The target was the flagellar assembly protein FliH from Planctomycetota.

Target sequence: MKNKKVFVSPNVKGVYVLQSSMHQNDSSIKDYKKSTESEESDAEQENKIKEIKALQDEAYRNGKLDAENKYEQELNEIKNRYKSLMTVFQDAVKHLIDKRERILQESEPEIVKLILATASKVIGNEVSNNSIGVVKQVIREALSHAKEKKIVCIRLSIDDAKKMDELDEIQITDQNIKIVEDKTISSGGCVIDTNFGSIDSRIETRWEEISKTLLANKKEMIKH

Starting minibinder sequence: MSEKEEFIETAEELKEAAKEFGSGKSSKELQEKIVSNMLSLLYIILNSGKPKEYAKISKEIIS

Predicted starting complex, target first:
Amino acid sequence: MKNKKVFVSPNVKGVYVLQSSMHQNDSSIKDYKKSTESEESDAEQENKIKEIKALQDEAYRNGKLDAENKYEQELNEIKNRYKSLMTVFQDAVKHLIDKRERILQESEPEIVKLILATASKVIGNEVSNNSIGVVKQVIREALSHAKEKKIVCIRLSIDDAKKMDELDEIQITDQNIKIVEDKTISSGGCVIDTNFGSIDSRIETRWEEISKTLLANKKEMIKH
Amino acid sequence: MSEKEEFIETAEELKEAAKEFGSGKSSKELQEKIVSNMLSLLYIILNSGKPKEYAKISKEIIS
């Protein structure tokens, strides 16, 4: 246990002095007998000087070791605090990443439904504004896929079938093609029955393909 | 171009593609255009930190 620092310096050197109980002897000029006795005790004087120097060297080494240990302890404490703060920060970042992923997974289906619903409304408005023009275009494109097939009938919504008759646009029906009303078909859609099967050009069927493609490509977008 | 400006432009492109689709056209290119614009809007909404705000904007533009 090193609770006291030892000052080791002769007063002649002017740094600081090891204070001994012999301070009165240090200032005495009257020690001429010691000069004579010091020749007799040169070995004792030399031994005392060596003992003082040894004490000074030990005090220096102990002071240096104490300082080094204290410094090392402080560095370790700082290092440990830094590691603890980094751990807390890393845990917080992980929790934020996990929470973001959970929120995205919970919110994504509702956002997808919203985007699909809003675009579907635009499509519905376009059909409502010009259903007969839409039906003509849908029939034209569906017939392009049925060029070599014999067409039996074209199924339309009730309203679209009536509008086709009302406009006297009989060029399609003049080909001896029967127009059939079908309650299950939405306005702007058609189903063409042929001798080799049916061509489904209903708006819902075409829209479902878009929904499937969106969902498939969404997985590519969200992967990390 | 800002994120909001990009969102608005993409939503307007989706609206025009949806009108073309609703007019009875069904090309593969049109279908891909619709899906691409939807994915772009979804991406911006999900990564913005403001999903409800952008969803409201998209609804106003497309409708």

All structures and binding effects described here came from computation rather than measurement.

The first mutant changed binder glycine 24 to tyrosine and lysine 25 to asparagine, both in the loop after helix 1. Gly24 had grazed target Val134, Gln137, Val138, Glu141 and Arg206, while Lys25 had made a backbone hydrogen bond to Arg206. Predicted binding was much weaker, and the starting design remained the running best. No reliable complex emerged. The loop may have lacked room for a ring, though either substitution could have been responsible.

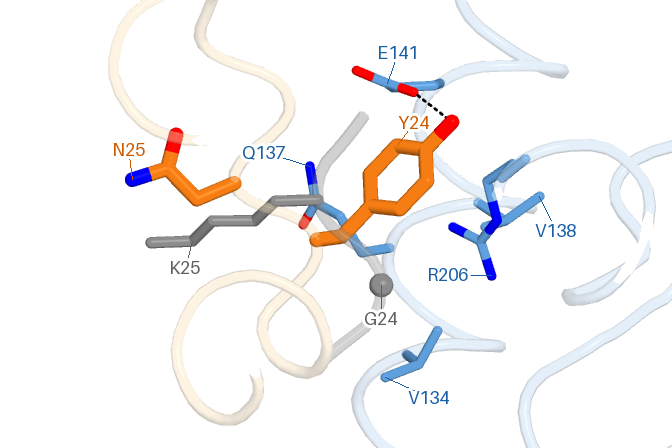
Glycine 24 to tyrosine and lysine 25 to asparagine, with old side chains gray, new ones orange, and target Val134, Gln137, Val138, Glu141 and Arg206 blue. Dashes in these pictures mark polar contacts in a single prediction; the text goes by what most predictions agree on, which may be fewer bonds.

In helix 1, lysine 19 to histidine replaced a residue lying lightly against target Val122 and Glu126. This weakened predicted binding sharply and was dropped. The binder could not be placed with confidence, perhaps because histidine lacked the reach and dependable positive charge that suited the acidic Glu126.

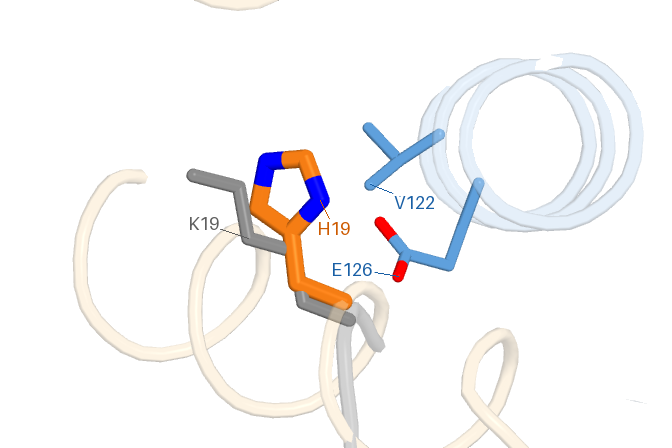
Lysine 19 to histidine, beside target Val122 and Glu126.

One residue earlier, alanine 18 to leucine enlarged a side chain that had rested on target Val122. Predicted binding was stronger, making this the running best. Leu18 kept that contact and also reached target Ala119 and Ile123, probably filling hydrophobic space that alanine's methyl group had left open.

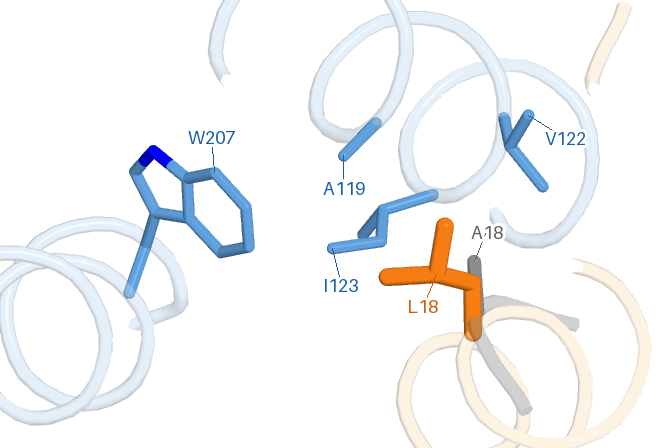
Alanine 18 to leucine, with target Ala119, Val122, Ile123 and Trp207.

Next, leucine 18 to glycine removed the side chain touching target Ala119, Val122 and Ile123. The mutant was predicted to bind far more weakly, so Leu18 stayed. Modelling gave no trustworthy arrangement of the pair. Glycine likely both emptied the hydrophobic patch and loosened helix 1.

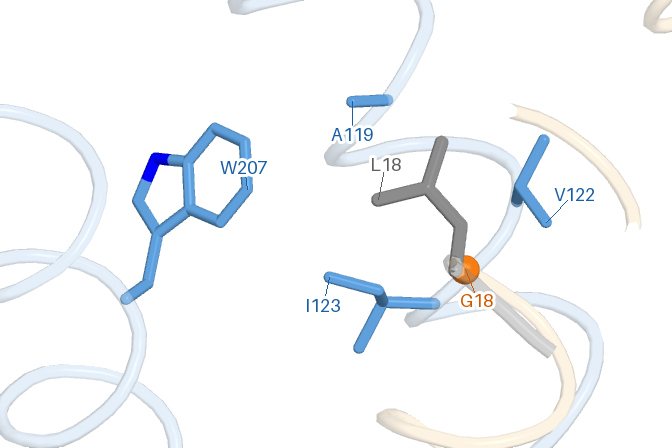
Leucine 18 to glycine, with target Ala119, Val122, Ile123 and Trp207.

Glycine 24 to histidine altered the loop where it skimmed target Val134, Gln137, Val138, Glu141 and Arg206. Predicted binding fell steeply, and glycine was retained. The bound position was again uncertain. With binder Lys25 untouched, this substitution alone sufficed for the loss, suggesting a need for glycine's small size or backbone freedom.

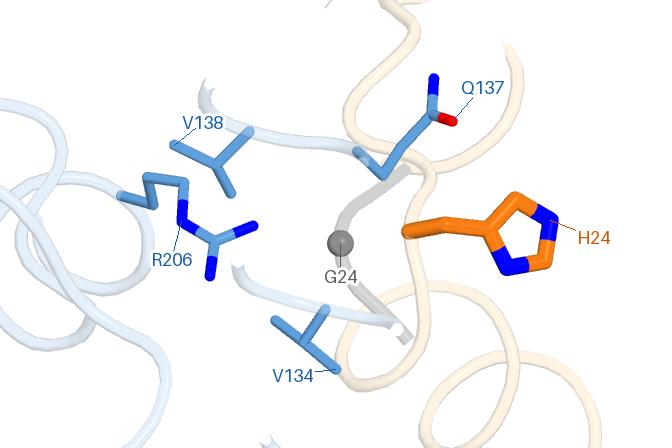
Glycine 24 to histidine, near target Val134, Gln137, Val138 and Arg206.

In helix 2, methionine 38 to phenylalanine exchanged a residue nestled among target Ile115, Leu116, Trp207 and Leu214. Much weaker predicted binding left the running best unchanged. Phe38 kept those neighbours except Trp207. Binder Ser26 gained a hydrogen bond to target Arg206, but binder Leu39, Leu42 and Leu46 lost target Lys218, Ile111 and Leu104, respectively. A rigid ring may have displaced the helix where flexible methionine had fitted.

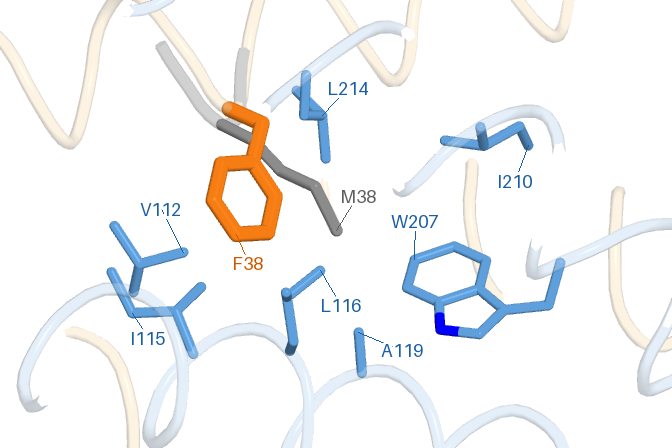
Methionine 38 to phenylalanine, among target Ile115, Leu116, Trp207 and Leu214.

Another mutant paired serine 23 to leucine, in helix 1, with leucine 39 to tryptophan, in helix 2. Ser23 had brushed target Glu126, Gly133, Val134 and Gln137, and Leu39 had leaned on Leu214, Asn217 and Lys218. Binding was computed to be far weaker, and neither substitution was kept. No convincing complex resulted. Either larger side chain could have crowded the interface.

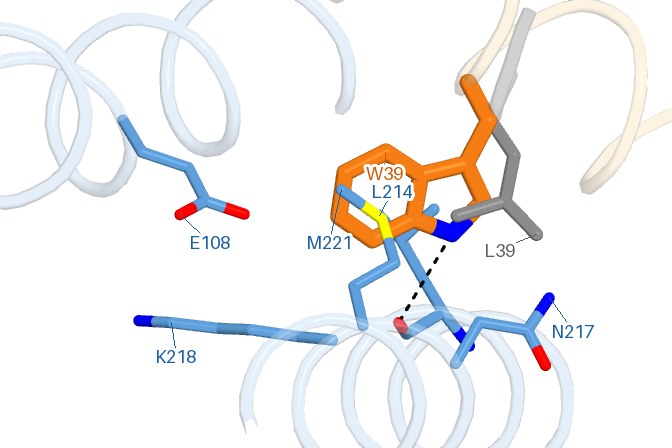
Leucine 39 to tryptophan, near target Leu214, Asn217, Lys218 and Met221.

Valine 35 to serine changed a helix 2 residue seated against target Thr213 and Leu214. Predicted binding weakened, so valine stayed. Ser35 still met Thr213 but lost Leu214, presumably because a small polar side chain covered that hydrophobic surface poorly.

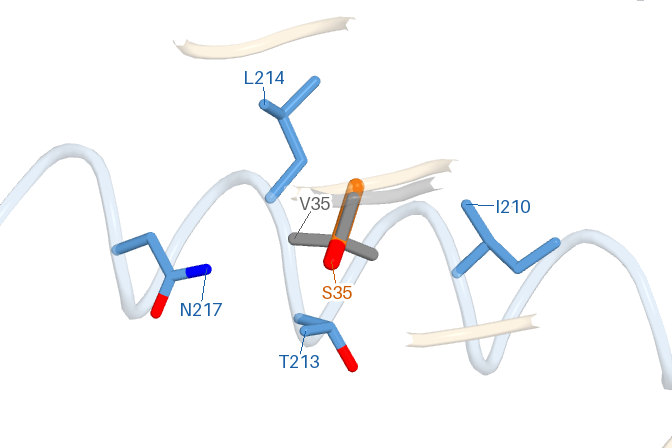
Valine 35 to serine, with target Ile210, Thr213, Leu214 and Asn217.

On the same helix, glutamine 31 to glycine came with leucine 39 to isoleucine. Gln31 had touched target Ile210, and Leu39 had met Leu214, Asn217 and Lys218. The pair gave much weaker predicted binding and was discarded. Gly31 made no lasting contact, and Ile39 held only Leu214. Binder Leu42 traded target Lys218 for Ile115, while binder Tyr43 and Leu46 lost target Met221 and Glu108, respectively. Glycine's flexibility, isoleucine's different branching, or both may have shifted the helix.

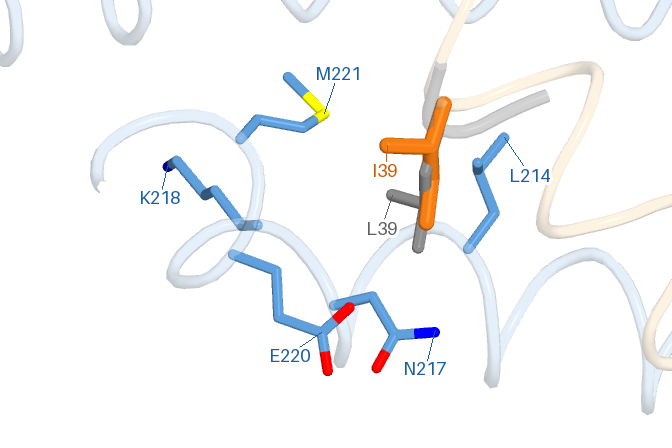
Leucine 39 to isoleucine, near target Leu214, Asn217, Lys218 and Met221.

Leucine 42 to isoleucine, in helix 2, was combined with isoleucine 62 to leucine, in helix 3. Leu42 had contacted target Ile111, Val112, Lys218 and Met221, and Ile62 had rested on Thr118 and Val122. Predicted binding became much stronger, and both substitutions joined Leu18 in the running best. Ile42 exchanged Lys218 for target Ile115 and Leu214, while Leu62 kept the same partners. Binder Leu41 and Leu46 also gained target Ile115 and Ile111, respectively. Since the side chains changed shape without changing size, a closer hydrophobic fit seemed likely, but neither substitution could be credited alone.

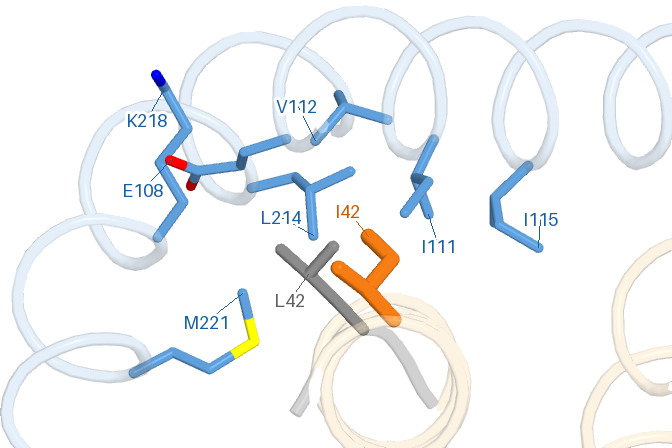
Leucine 42 to isoleucine, among target Ile111, Val112, Ile115, Leu214, Lys218 and Met221.

Leucine 62 to tryptophan then changed the residue lying over target Thr118 and Val122. A large drop in predicted binding meant that Leu62 remained. Trp62 touched only Thr118, and binder Ile42 lost target Ile111 and Val112. The bulky ring may have propped the binder away from the target, disturbing the neighbouring helix too.

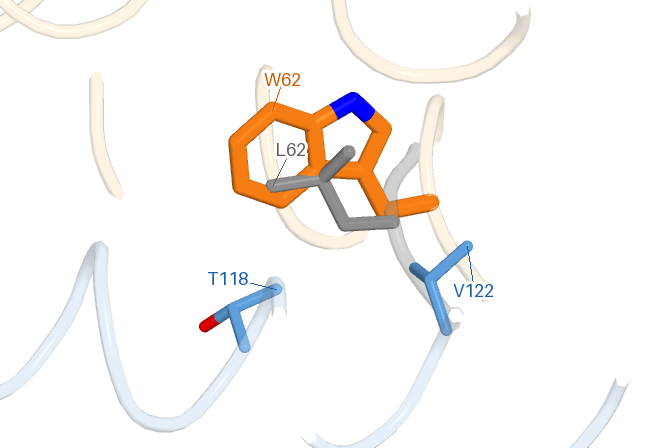
Leucine 62 to tryptophan, beside target Thr118 and Val122.

Serine 23 to leucine returned alongside asparagine 47 to tyrosine, in helix 2. Ser23 had only skirted target Glu126, Gly133, Val134 and Gln137, as Asn47 had Arg100. Predicted binding was about the same, and the pair was not adopted. Leu23 stayed in glancing contact, Tyr47 met target Leu104, and binder Lys19 and Ile45 gained target Glu126 and Ile115, respectively. These additions did not explain the flat result. The tolerance of Leu23 here suggested, without proving, that Trp39 had caused the earlier pairing's loss.

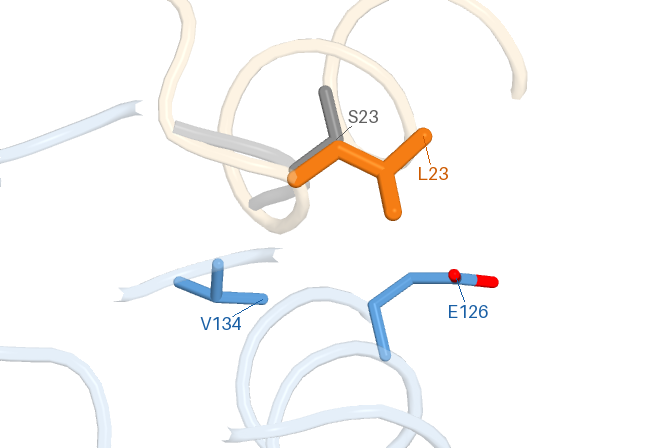
Serine 23 to leucine, near target Glu126 and Val134.

The next mutant carried lysine 19 to arginine and, in helix 2, tyrosine 43 to valine. Lys19 had grazed target Val122 and Glu126, and Tyr43 had lain against Met221. Predicted binding hardly moved, so the running best stood. Arg19 settled against Glu126, and Val43 kept Met221. Unlike histidine, arginine preserved a long, positively charged side chain, which may have accounted for its tolerance, while the Met221 contact apparently needed no ring.

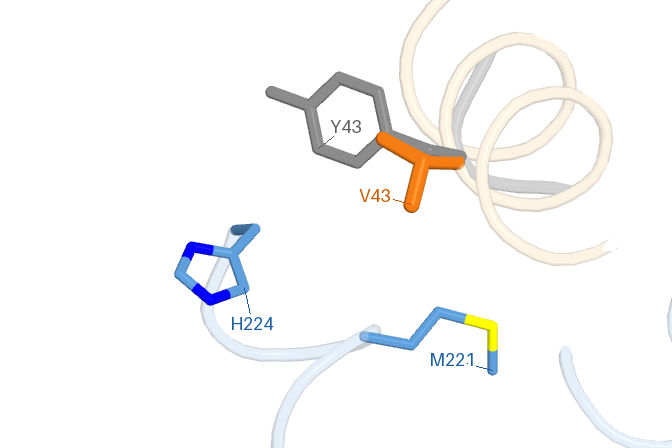
Tyrosine 43 to valine, beside target Met221 and His224.

In helix 3, alanine 55 to glutamate lengthened a residue just within reach of target Leu114. There was no appreciable change in predicted binding, and alanine was kept. Glu55 made fuller contact with Leu114, but a charged side chain probably gained little from a hydrophobic neighbour.

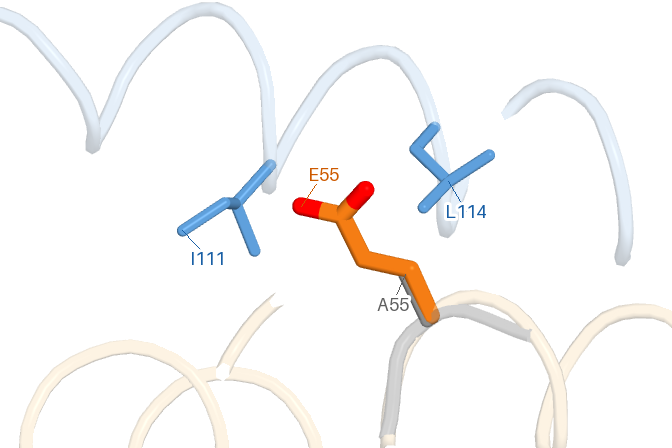
Alanine 55 to glutamate, near target Ile111 and Leu114.

Glutamine 31 to leucine and leucine 46 to lysine were made together in helix 2. Gln31 had touched target Ile210, and Leu46 had met Glu108 and Ile111. Predicted binding stayed level, and neither was carried forward. Leu31 contacted target Glu209 and Ile210, while Lys46 left Ile111, reached target Leu104 and formed a salt bridge with Glu108. Binder Met38 gained Ile210, but binder Leu18 and Phe21 lost target Trp207, and binder Tyr43 lost target Met221. The gains and losses may have cancelled.

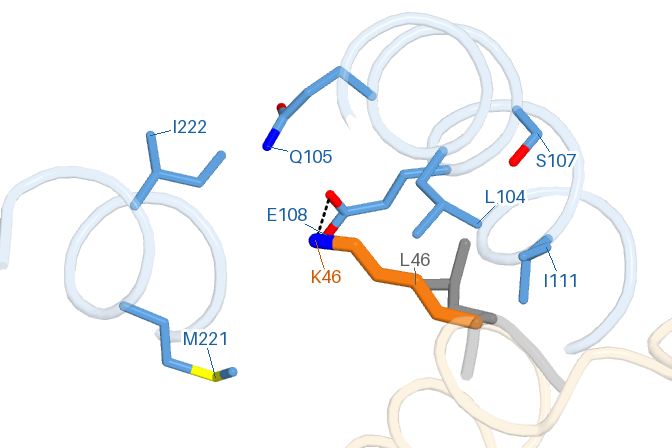
Leucine 46 to lysine, with target Leu104, Glu108 and Ile111.

Glycine 22 to asparagine added a side chain where helix 1 passed lightly over target Ile123, Glu126, Val127 and Val134. Predicted binding was far weaker, and glycine stayed. No dependable bound structure was obtained, possibly because the helix approached too closely to accommodate asparagine.

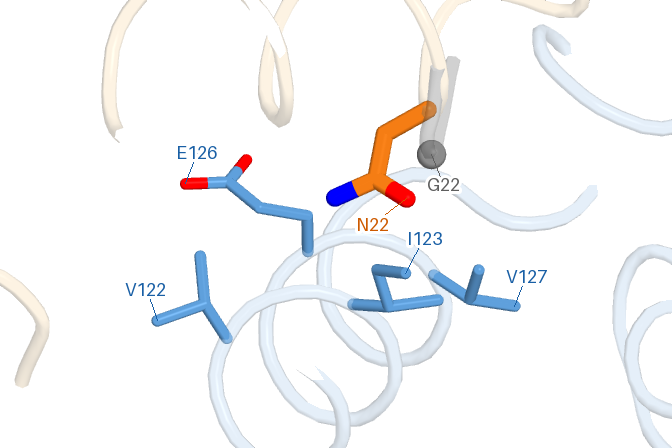
Glycine 22 to asparagine, near target Val122, Ile123, Glu126 and Val127.

The best design overall carried alanine 18 to leucine, leucine 42 to isoleucine and isoleucine 62 to leucine. Its predicted binding was much stronger than that of the starting design, and its interface was modelled with confidence.

Final sequence: MSEKEEFIETAEELKEALKEFGSGKSSKELQEKIVSNMLSLIYIILNSGKPKEYAKISKEILS

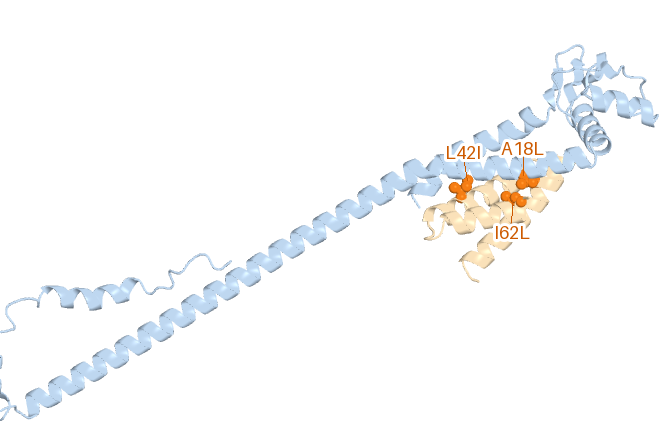
The final complex, with the target pale blue, the binder pale orange, and the substituted Leu18, Ile42 and Leu62 side chains as orange spheres.

The predictions favored closely fitted hydrophobic side chains against the target's helices. On helix 1, that meant leucine at position 18, facing target Ala119, Val122, Ile123 and Trp207. On helix 2, it meant valine at 35, flexible methionine at 38 and probably leucine at 39, gathered around target Leu214. Ile42, against target Ile111, Val112 and Ile115, and Leu62, against Thr118 and Val122, were favored as a pair. Binder Phe21, never varied, lay among target Ile123, Trp207 and Ile210. Backbone hydrogen bonds linked binder Phe21 and Lys25 to target Arg206, and binder Ser26 to target Glu141.

The predictions also favored keeping glycine at binder positions 22 and 24 and a long, positive side chain at 19. The substitutions tried at 43, 46, 47 and 55, and leucine at 23 or 31, could be tolerated, mostly in pairs, but brought no clear gain even with a new salt bridge. The changes to avoid, by these predictions, were large rings at 24, 38, 62 and probably 39, and smaller replacements that gave up hydrophobic contact at 18 or 35.